# Fitting a nanobody to a bacterial DUF2249 domain

How does a binder cover a surface that mixes charged groups, polar rings and hydrophobic side chains? The largely helical site on this bacterial DUF2249 domain-containing protein poses that problem: burying its nonpolar parts can pay, but its polar groups need partners or access to water.

Target sequence: MFIDDVVKRRKEMKELNVVSIVPKERHSLIFRTFDELGKGDSFILINDHDPKPLYYQFLHEKEGLFIWEYLEQGPELWRVKITKS

Starting nanobody (VHH): QVQLQESGGGLVQAGGSLRLSCAGSGRFSGINLMAWFRQAPGKEREFVSSILWSTSKTVYRDSVKGRFTIARDNAANAVYLQMNSLKPEDTAVYYCAAMDRYSMSTYWGQGTQVTVSS

Predicted complex (target, then binder):
């Protein structure tokens, strides 16, 4: 149990589904999730529309420190891998 | 919920200047960033510049750095794009965008045409 839990946790990329999160809390949660990443680590953001505004927020606040990769581009679900670089 | 109207586009010779304006109305409480994009015929819409509402920090597309300046109006929900040393490749429809940090929605204006002749 304990060893399996640790291995499973380390192999799984974190997913953050912001559709289910209260809008006022989304920005702080997303940026905290990013700030807690180690260099080279990633999380997947999941939204029901293009989260392009978040990309530009990262560009302003984390310029040179992130990589943005679309994994799924709608029309119903959008998945973006955000990596701390 | 947010409406944007661009103005100030037109025809100008290469090397000339134009100043674009974007006037916003509606509910701006969630808007944390305003931006300019442009779209030339047959091309995808591309980022030009943005300004973060809380700090006035600016970001520019590399090809316009030093030639274009984005600024906001402290007294209104408005942004401007001063475009100097214009080149034919700057020809496009210029769009204002306002971005809501809570909903992650983008609101677009209708666009204003900028045409730079050689």
């Amino acid at each position: 149990m304990f060893i399996d839990d640790v291995v499973k946790r380390r192999k799984e990329m974190k997913e953050l589904n912001v559709v289910s999160i209260v809008p006022k809390e989304r920005h702080s949660l997303i940026f905290r999730t990013f700030d807690e990443l180690g260099k080279g680590d990633s999380f997947i953001l999941i939204n029901d529309h293009d989260p392009k505004p978040l990309y530009y927020q990262f560009l302003h606040e984390k310029e040179g420190l992130f990589i943005w990769e679309y994994l799924e581009q709608g029309p119903e679900l959008w998945r973006v891998k955000i990596t701390k670089s | 919920q947010v409406q944007l109207q661009e103005s100030g586009g037109g025809l100008v010779q290469a090397g000339g200047s134009l100043r674009l304006s974007c006037a916003g109305s509606g509910r701006f409480s969630g808007i944390n960033l305003m931006a300019w994009f442009r779209q030339a015929p047959g091309k995808e819409r591309e980022f030009v510049s943005s300004i973060l509402w809380s700090t006035s920090k600016t970001v520019y597309r590399d090809s316009v750095k030093g030639r274009f300046t984005i600024a906001r109006d402290n007294a209104a929900n408005a942004v401007y794009l001063q475009m100097n040393s214009l080149k034919p490749e700057d020809t496009a429809v210029y769009y204002c965008a306002a971005m809501d940090r809570y909903s992650m929605s983008t609101y677009w204006g209708q666009g204003t045409q900028v045409t730079v002749s050689s």

All structures and outcomes here come from a structural model and remain unverified by experiment.

Numbering is sequential along each chain, rather than by an antibody scheme. Mutations are always in the binder. Each variant is built on and compared with the reference, the best design so far.

## 1. L52R

Q: The binder's L52, in CDR2, rests against target H60. What does L52R do?

A: Predicted binding is far weaker, and the model cannot place the binder reliably. A long, positively charged side chain probably fits poorly beside this histidine.

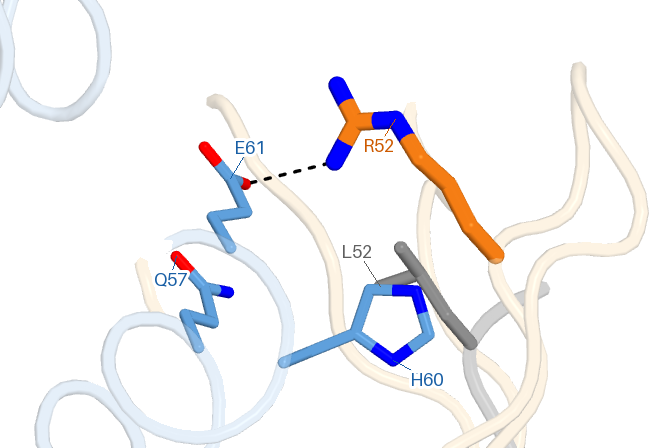
L52R near target Q57, H60 and E61, with the old side chain gray, the new one orange and target residues blue. Here and below, any dashes link polar atoms that lie close in one sampled model; a bond that most other predictions lack is treated as absent in the text.

## 2. M99A

Q: In CDR3, the binder's M99 lies against target P53 and Y56. How does M99A fare?

A: It is expected to reduce affinity sharply, with no dependable binding geometry. Alanine likely leaves a gap where methionine covers the two rings.

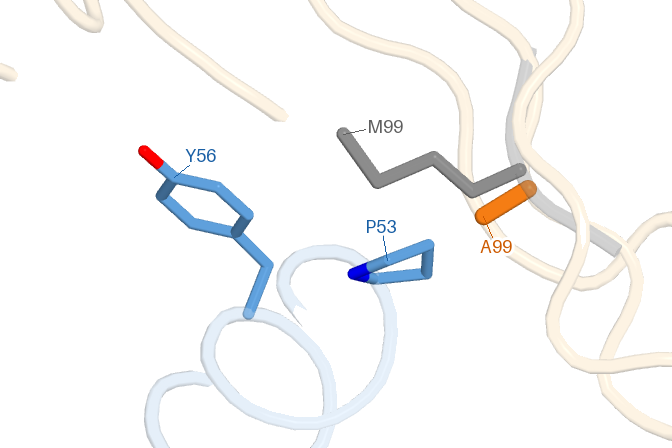
M99A with target P53 and Y56.

## 3. L52Q

Q: What happens when L52Q replaces the CDR2 leucine touching target H60?

A: Predicted binding is about the same. Glutamine keeps that contact and adds a hydrogen bond to target E61, perhaps only repaying the cost of shedding water. Unlike arginine, it is neutral and close to leucine in size.

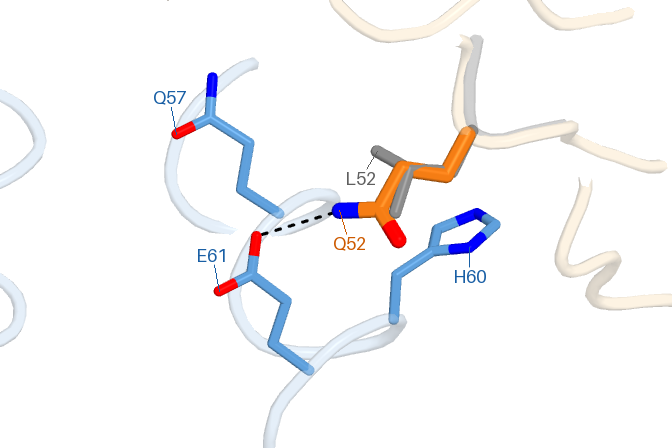
L52Q with target Q57, H60 and E61.

## 4. K57I + T106N

Q: The binder's K57, in CDR2, lies against target H60 and forms hydrogen bonds with it involving both backbones. T106, in CDR3, grazes target P53. What comes of K57I + T106N?

A: The pair comes out far behind in the prediction, without a reliable placement. Branched isoleucine might strain CDR2, but either mutation could be responsible.

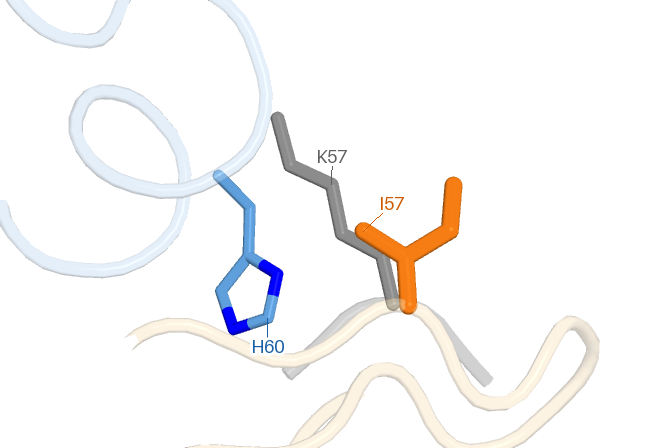
K57I with target H60.

## 5. S103A + S105F

Q: In CDR3, the binder's S103 hydrogen-bonds through its backbone to target H49, while S105 skims target H49 and P53. What about S103A + S105F?

A: The modelled interaction gets much weaker, and the binding geometry becomes uncertain. Losing a hydroxyl or adding a rigid ring could disturb the loop, and the two effects cannot be separated.

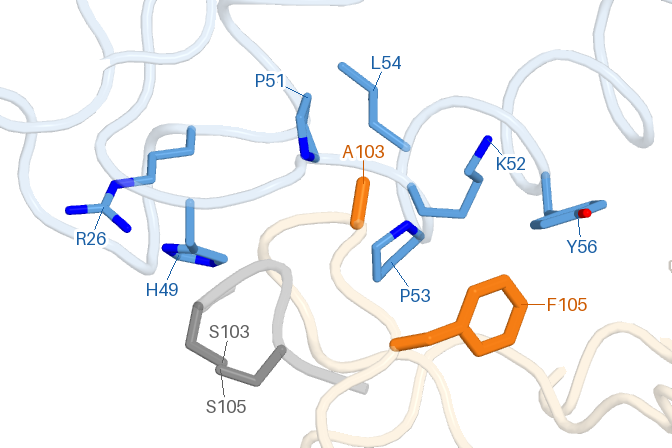
S103A + S105F laid onto the earlier design's pose, with target R26, H49, P51, K52, P53, L54 and Y56.

## 6. V59L + S105R

Q: The binder's V59, in CDR2, touches target L59 and H60, and its S105 only brushes target H49 and P53. How does V59L + S105R compare?

A: Predicted binding is stronger, and this variant becomes the reference. Leucine keeps valine's partners, while arginine settles against target H49. Longer side chains plausibly fill out the interface, though neither can be credited alone.

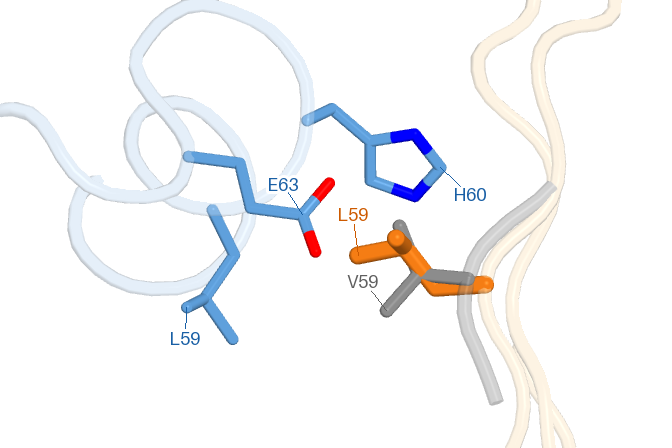
V59L with target L59, H60 and E63.

## 7. M99W

Q: The binder's M99 now contacts target K52, P53 and Y56. What is the effect of M99W?

A: It is predicted to destabilize the complex. Tryptophan keeps target P53 and Y56 but loses K52. The binder's S103 also loses its bond to target H49, and its M104 leaves target P51, suggesting that the bulky ring displaces CDR3.

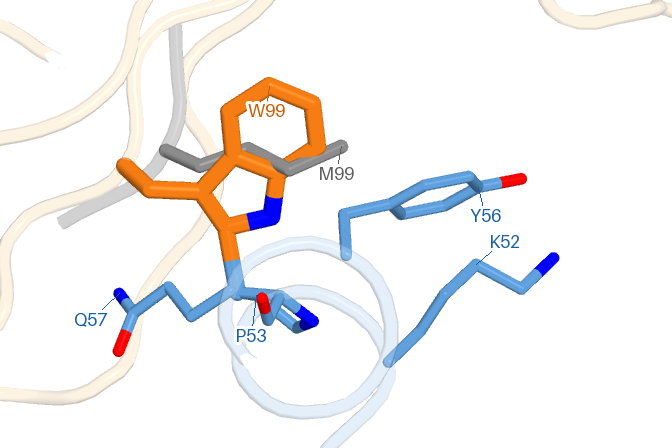
M99W with target K52, P53, Y56 and Q57.

## 8. Y102R + S103A

Q: The binder's Y102, in CDR3, covers target P23 and K24, with a backbone hydrogen bond to target R26. Its S103 bonds to target H49. How does Y102R + S103A do?

A: A large drop in affinity is expected. Both backbone bonds survive, but arginine loses target K24, and the binder's S50 no longer rests against target H60. Positive charge may be unwelcome near target K24 and R26, although S103A could contribute.

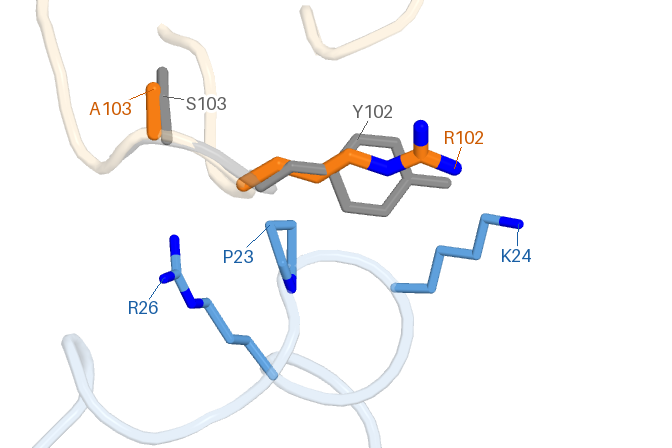
Y102R + S103A with target P23, K24 and R26.

## 9. M99V

Q: What if M99V puts valine where the CDR3 methionine meets target K52, P53 and Y56?

A: The variant falls far behind in the prediction, with no trustworthy pose. With alanine and valine apparently too short and tryptophan too broad, the position seems to need methionine's slender reach.

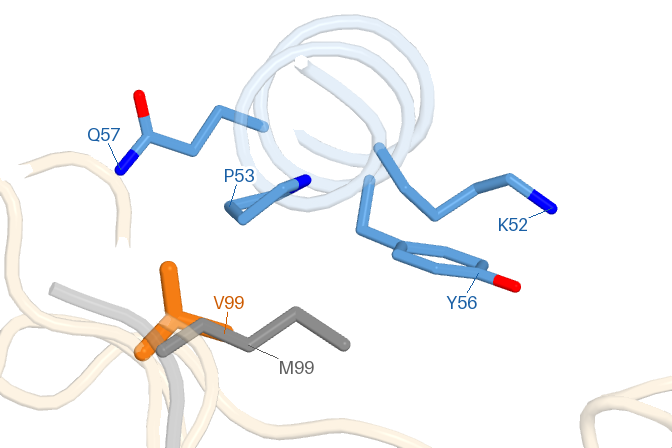
M99V with target K52, P53, Y56 and Q57.

## 10. S50I

Q: The binder's S50, in CDR2, sits against target H60 and hydrogen-bonds to it. What follows from S50I?

A: Predicted binding is much weaker, and the model finds no convincing arrangement. Isoleucine removes the hydroxyl and probably crowds the histidine.

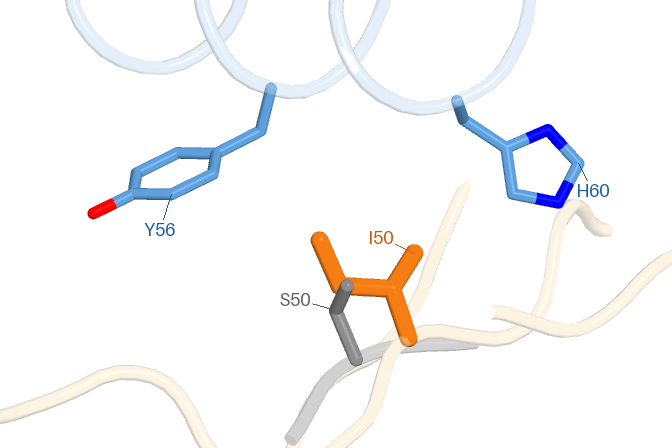
S50I with target Y56 and H60.

## 11. L33Y + T58S

Q: In CDR1, the binder's L33 contacts target Y56 and H60. T58, in CDR2, hardly reaches target H60. Where does L33Y + T58S land?

A: The pair is predicted to destabilize the complex greatly. Tyrosine keeps target Y56, trades H60 for Q57 and hydrogen-bonds to the backbone of P53, while serine stays peripheral. The binder's M99 loses target Y56, and its Y102 and S103 lose their backbone bonds. The new ring may push CDR3 aside, though it is not tested alone.

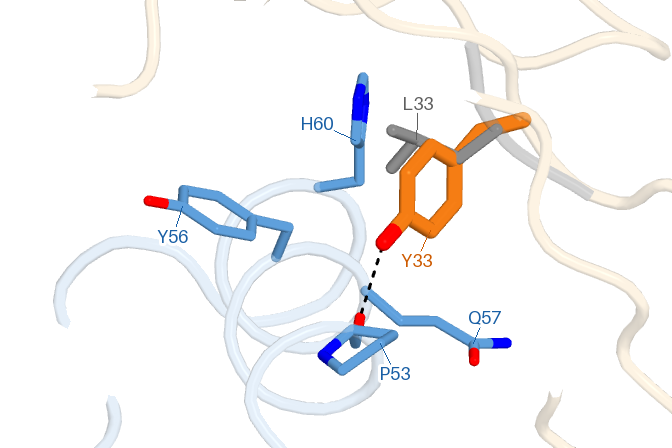
L33Y with target P53, Y56, Q57 and H60.

## 12. L59P + R101L

Q: The binder's L59 touches target L59 and H60, and its R101, in CDR3, lies along target H27. What does L59P + R101L do?

A: Expected affinity is essentially unchanged. Proline keeps both partners, and the new leucine turns to target P53 and Q57. The binder's F47, L52 and Y102 gain contact with target L59, E61 and H27, respectively, while its N32, K57 and Y102 lose hydrogen bonds. These gains and losses may cancel.

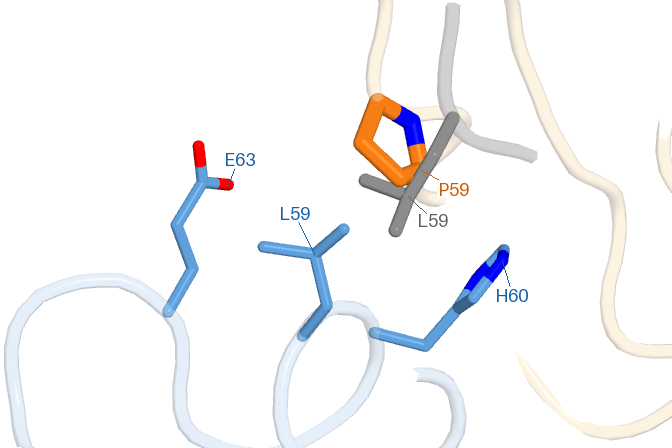
L59P with target L59, H60 and E63.

## 13. S50D

Q: How does S50D fare in place of the CDR2 serine that hydrogen-bonds to target H60?

A: The modelled interaction gets far weaker, with no credible placement. Aspartate can accept hydrogen bonds, but burying its charge is likely costly. Together with isoleucine, this suggests a need for something small, neutral and polar.

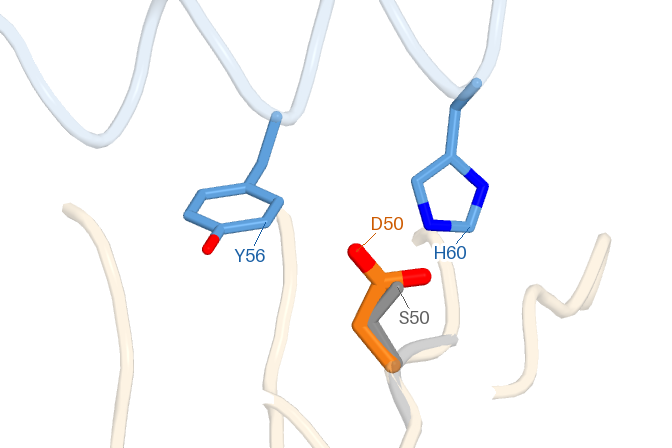
S50D laid onto the earlier design's pose, with target Y56 and H60.

## 14. Y102K

Q: The binder's Y102 meets target P23 and K24 and bonds to R26. What happens with Y102K?

A: Predicted binding is far weaker, and the pose shifts. Lysine touches target K24 and forms backbone bonds with R26 and H27, but loses P23. The binder's K57 gains a salt bridge to target E63, while its M99 loses target Y56 and its S103 the bond to target H49. As with arginine, a cation seems a poor substitute for a ring on this basic patch.

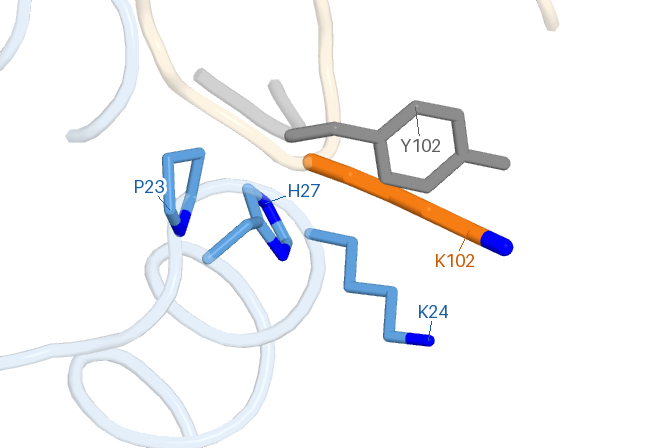
Y102K with target P23, K24 and H27, the old binder laid onto the new pose.

## 15. N32L + S103T

Q: The binder's N32, in CDR1, hydrogen-bonds to target Q57, and its S103 backbone bonds to target H49. What comes of N32L + S103T?

A: The pair is expected to enhance affinity and becomes the reference. Leucine rests against target Q57, and threonine keeps the backbone bond while reaching target P23. The binder's Y102 gains target H27 but loses its bond to R26, its M104 gains target I30, and its L33 and S50 pack less closely with target H60. Added nonpolar contact from either mutation may explain the gain.

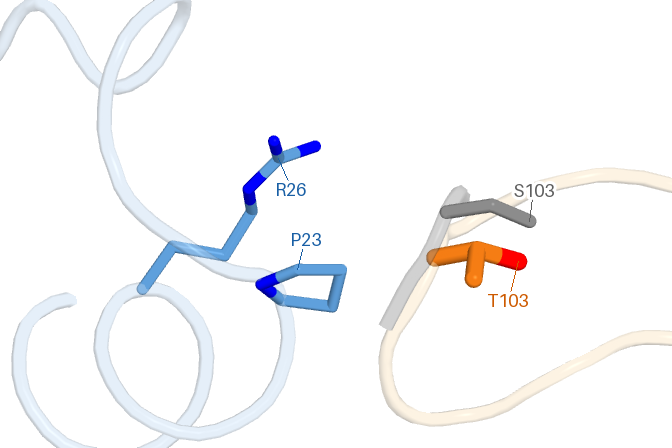
S103T with target P23 and R26.

## 16. L32F + T106V

Q: The binder's L32 leans on target Q57, while its T106 grazes target K52 and P53. How does L32F + T106V compare?

A: It comes out behind in the prediction. Phenylalanine adds target P53, and valine closes on K52 and P53. However, the binder's L33 trades target Y56 for H60, and its Y102 loses target H27. The new contacts may come at the expense of better ones, with neither mutation singled out.

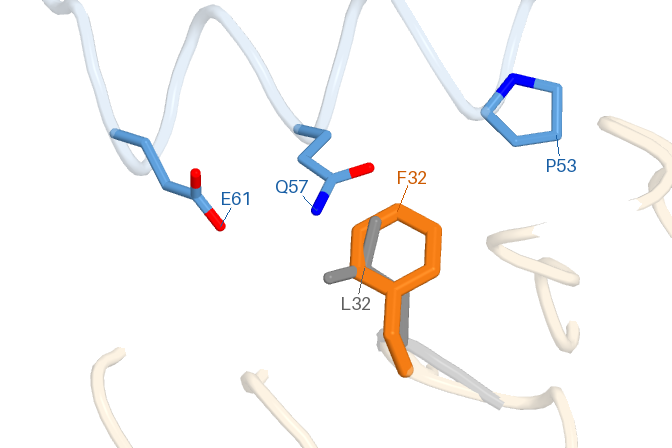
L32F with target P53, Q57 and E61.

## 17. R101K

Q: The binder's R101 lies along target H27. What is the effect of R101K?

A: The modelled interaction holds roughly steady. Lysine keeps the contact, so arginine's guanidinium group appears dispensable, consistent with the tolerance of leucine in variant 12.

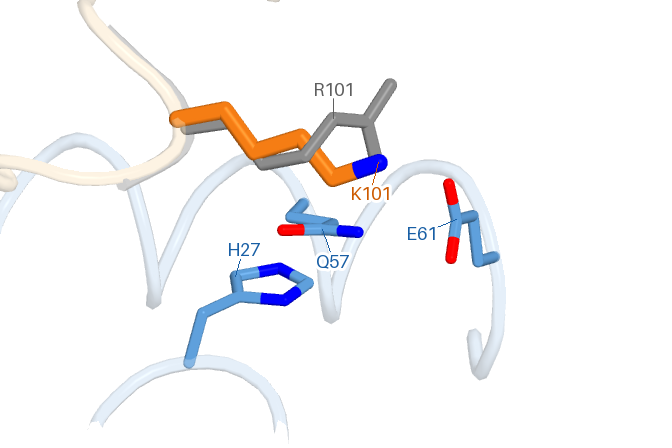
R101K with target H27, Q57 and E61.

## 18. K57G

Q: The binder's K57 hydrogen-bonds to the backbone of target H60. What does K57G do?

A: It is predicted to stabilize the complex, giving a new reference. Glycine loses the bond and only brushes target H60, so the contacts do not explain the gain. Greater backbone freedom might help CDR2 settle, something isoleucine would not offer.

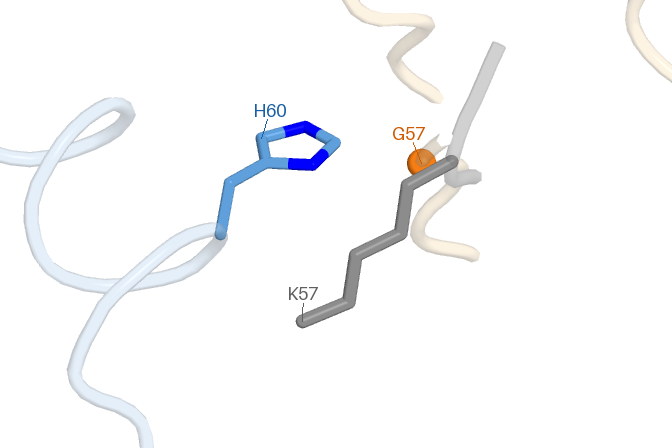
K57G with target H60.

## 19. L59P + T106Y

Q: The binder's L59 contacts target L59 and H60, and its T106 skims target K52 and P53. What about L59P + T106Y?

A: A steep loss of affinity is expected, and the model cannot settle on a pose. Proline is tolerated in variant 12, which casts suspicion on the bulky tyrosine, though the surrounding sequence differs.

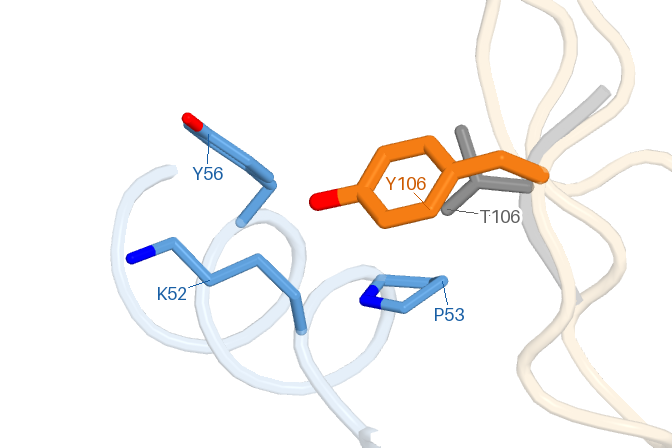
T106Y with target K52, P53 and Y56.

## The resulting design

Variant 18 is the best overall, carrying N32L + K57G + V59L + S103T + S105R. Its predicted binding is far stronger than that of the starting nanobody, and its interface is modelled with confidence.

Final sequence: QVQLQESGGGLVQAGGSLRLSCAGSGRFSGILLMAWFRQAPGKEREFVSSILWSTSGTLYRDSVKGRFTIARDNAANAVYLQMNSLKPEDTAVYYCAAMDRYTMRTYWGQGTQVTVSS

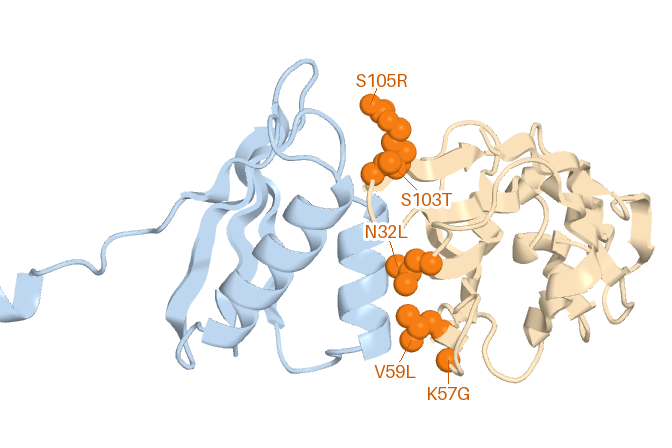
The whole final complex, with the target pale blue, the binder pale orange and side chains that differ from the start as orange spheres.

## What this target wants from a binder

The predictions favor a nonpolar cover for target Y56, supplied by the binder's L33, M99 and framework F37 and F47. Methionine, which also reaches target K52 and P53, outperforms both shorter and bulkier replacements.

Around target H60, they favor a small hydroxyl at binder position 50, neutral leucine or glutamine at 52, and glycine at 57. Leucine at 59 covers target L59 and H60.

In CDR3, they favor keeping Y102 against target P23, K24 and H27. The backbones of binder T103 and M104 bond to target H49, while the M104 side chain meets target I30, P51 and L54. Position 101 is comparatively forgiving. The binder's L32, L59, T103 and R105 are supported only as members of pairs.

The predictions argue against arginine at binder position 52, positive charge at 102, and bulk or negative charge at 50. Larger rings at 32, 33, 105 and 106 also warrant caution, though each appears only alongside another mutation. An added contact is worth little if it disturbs the fit around target Y56 or the backbone bonds to H49.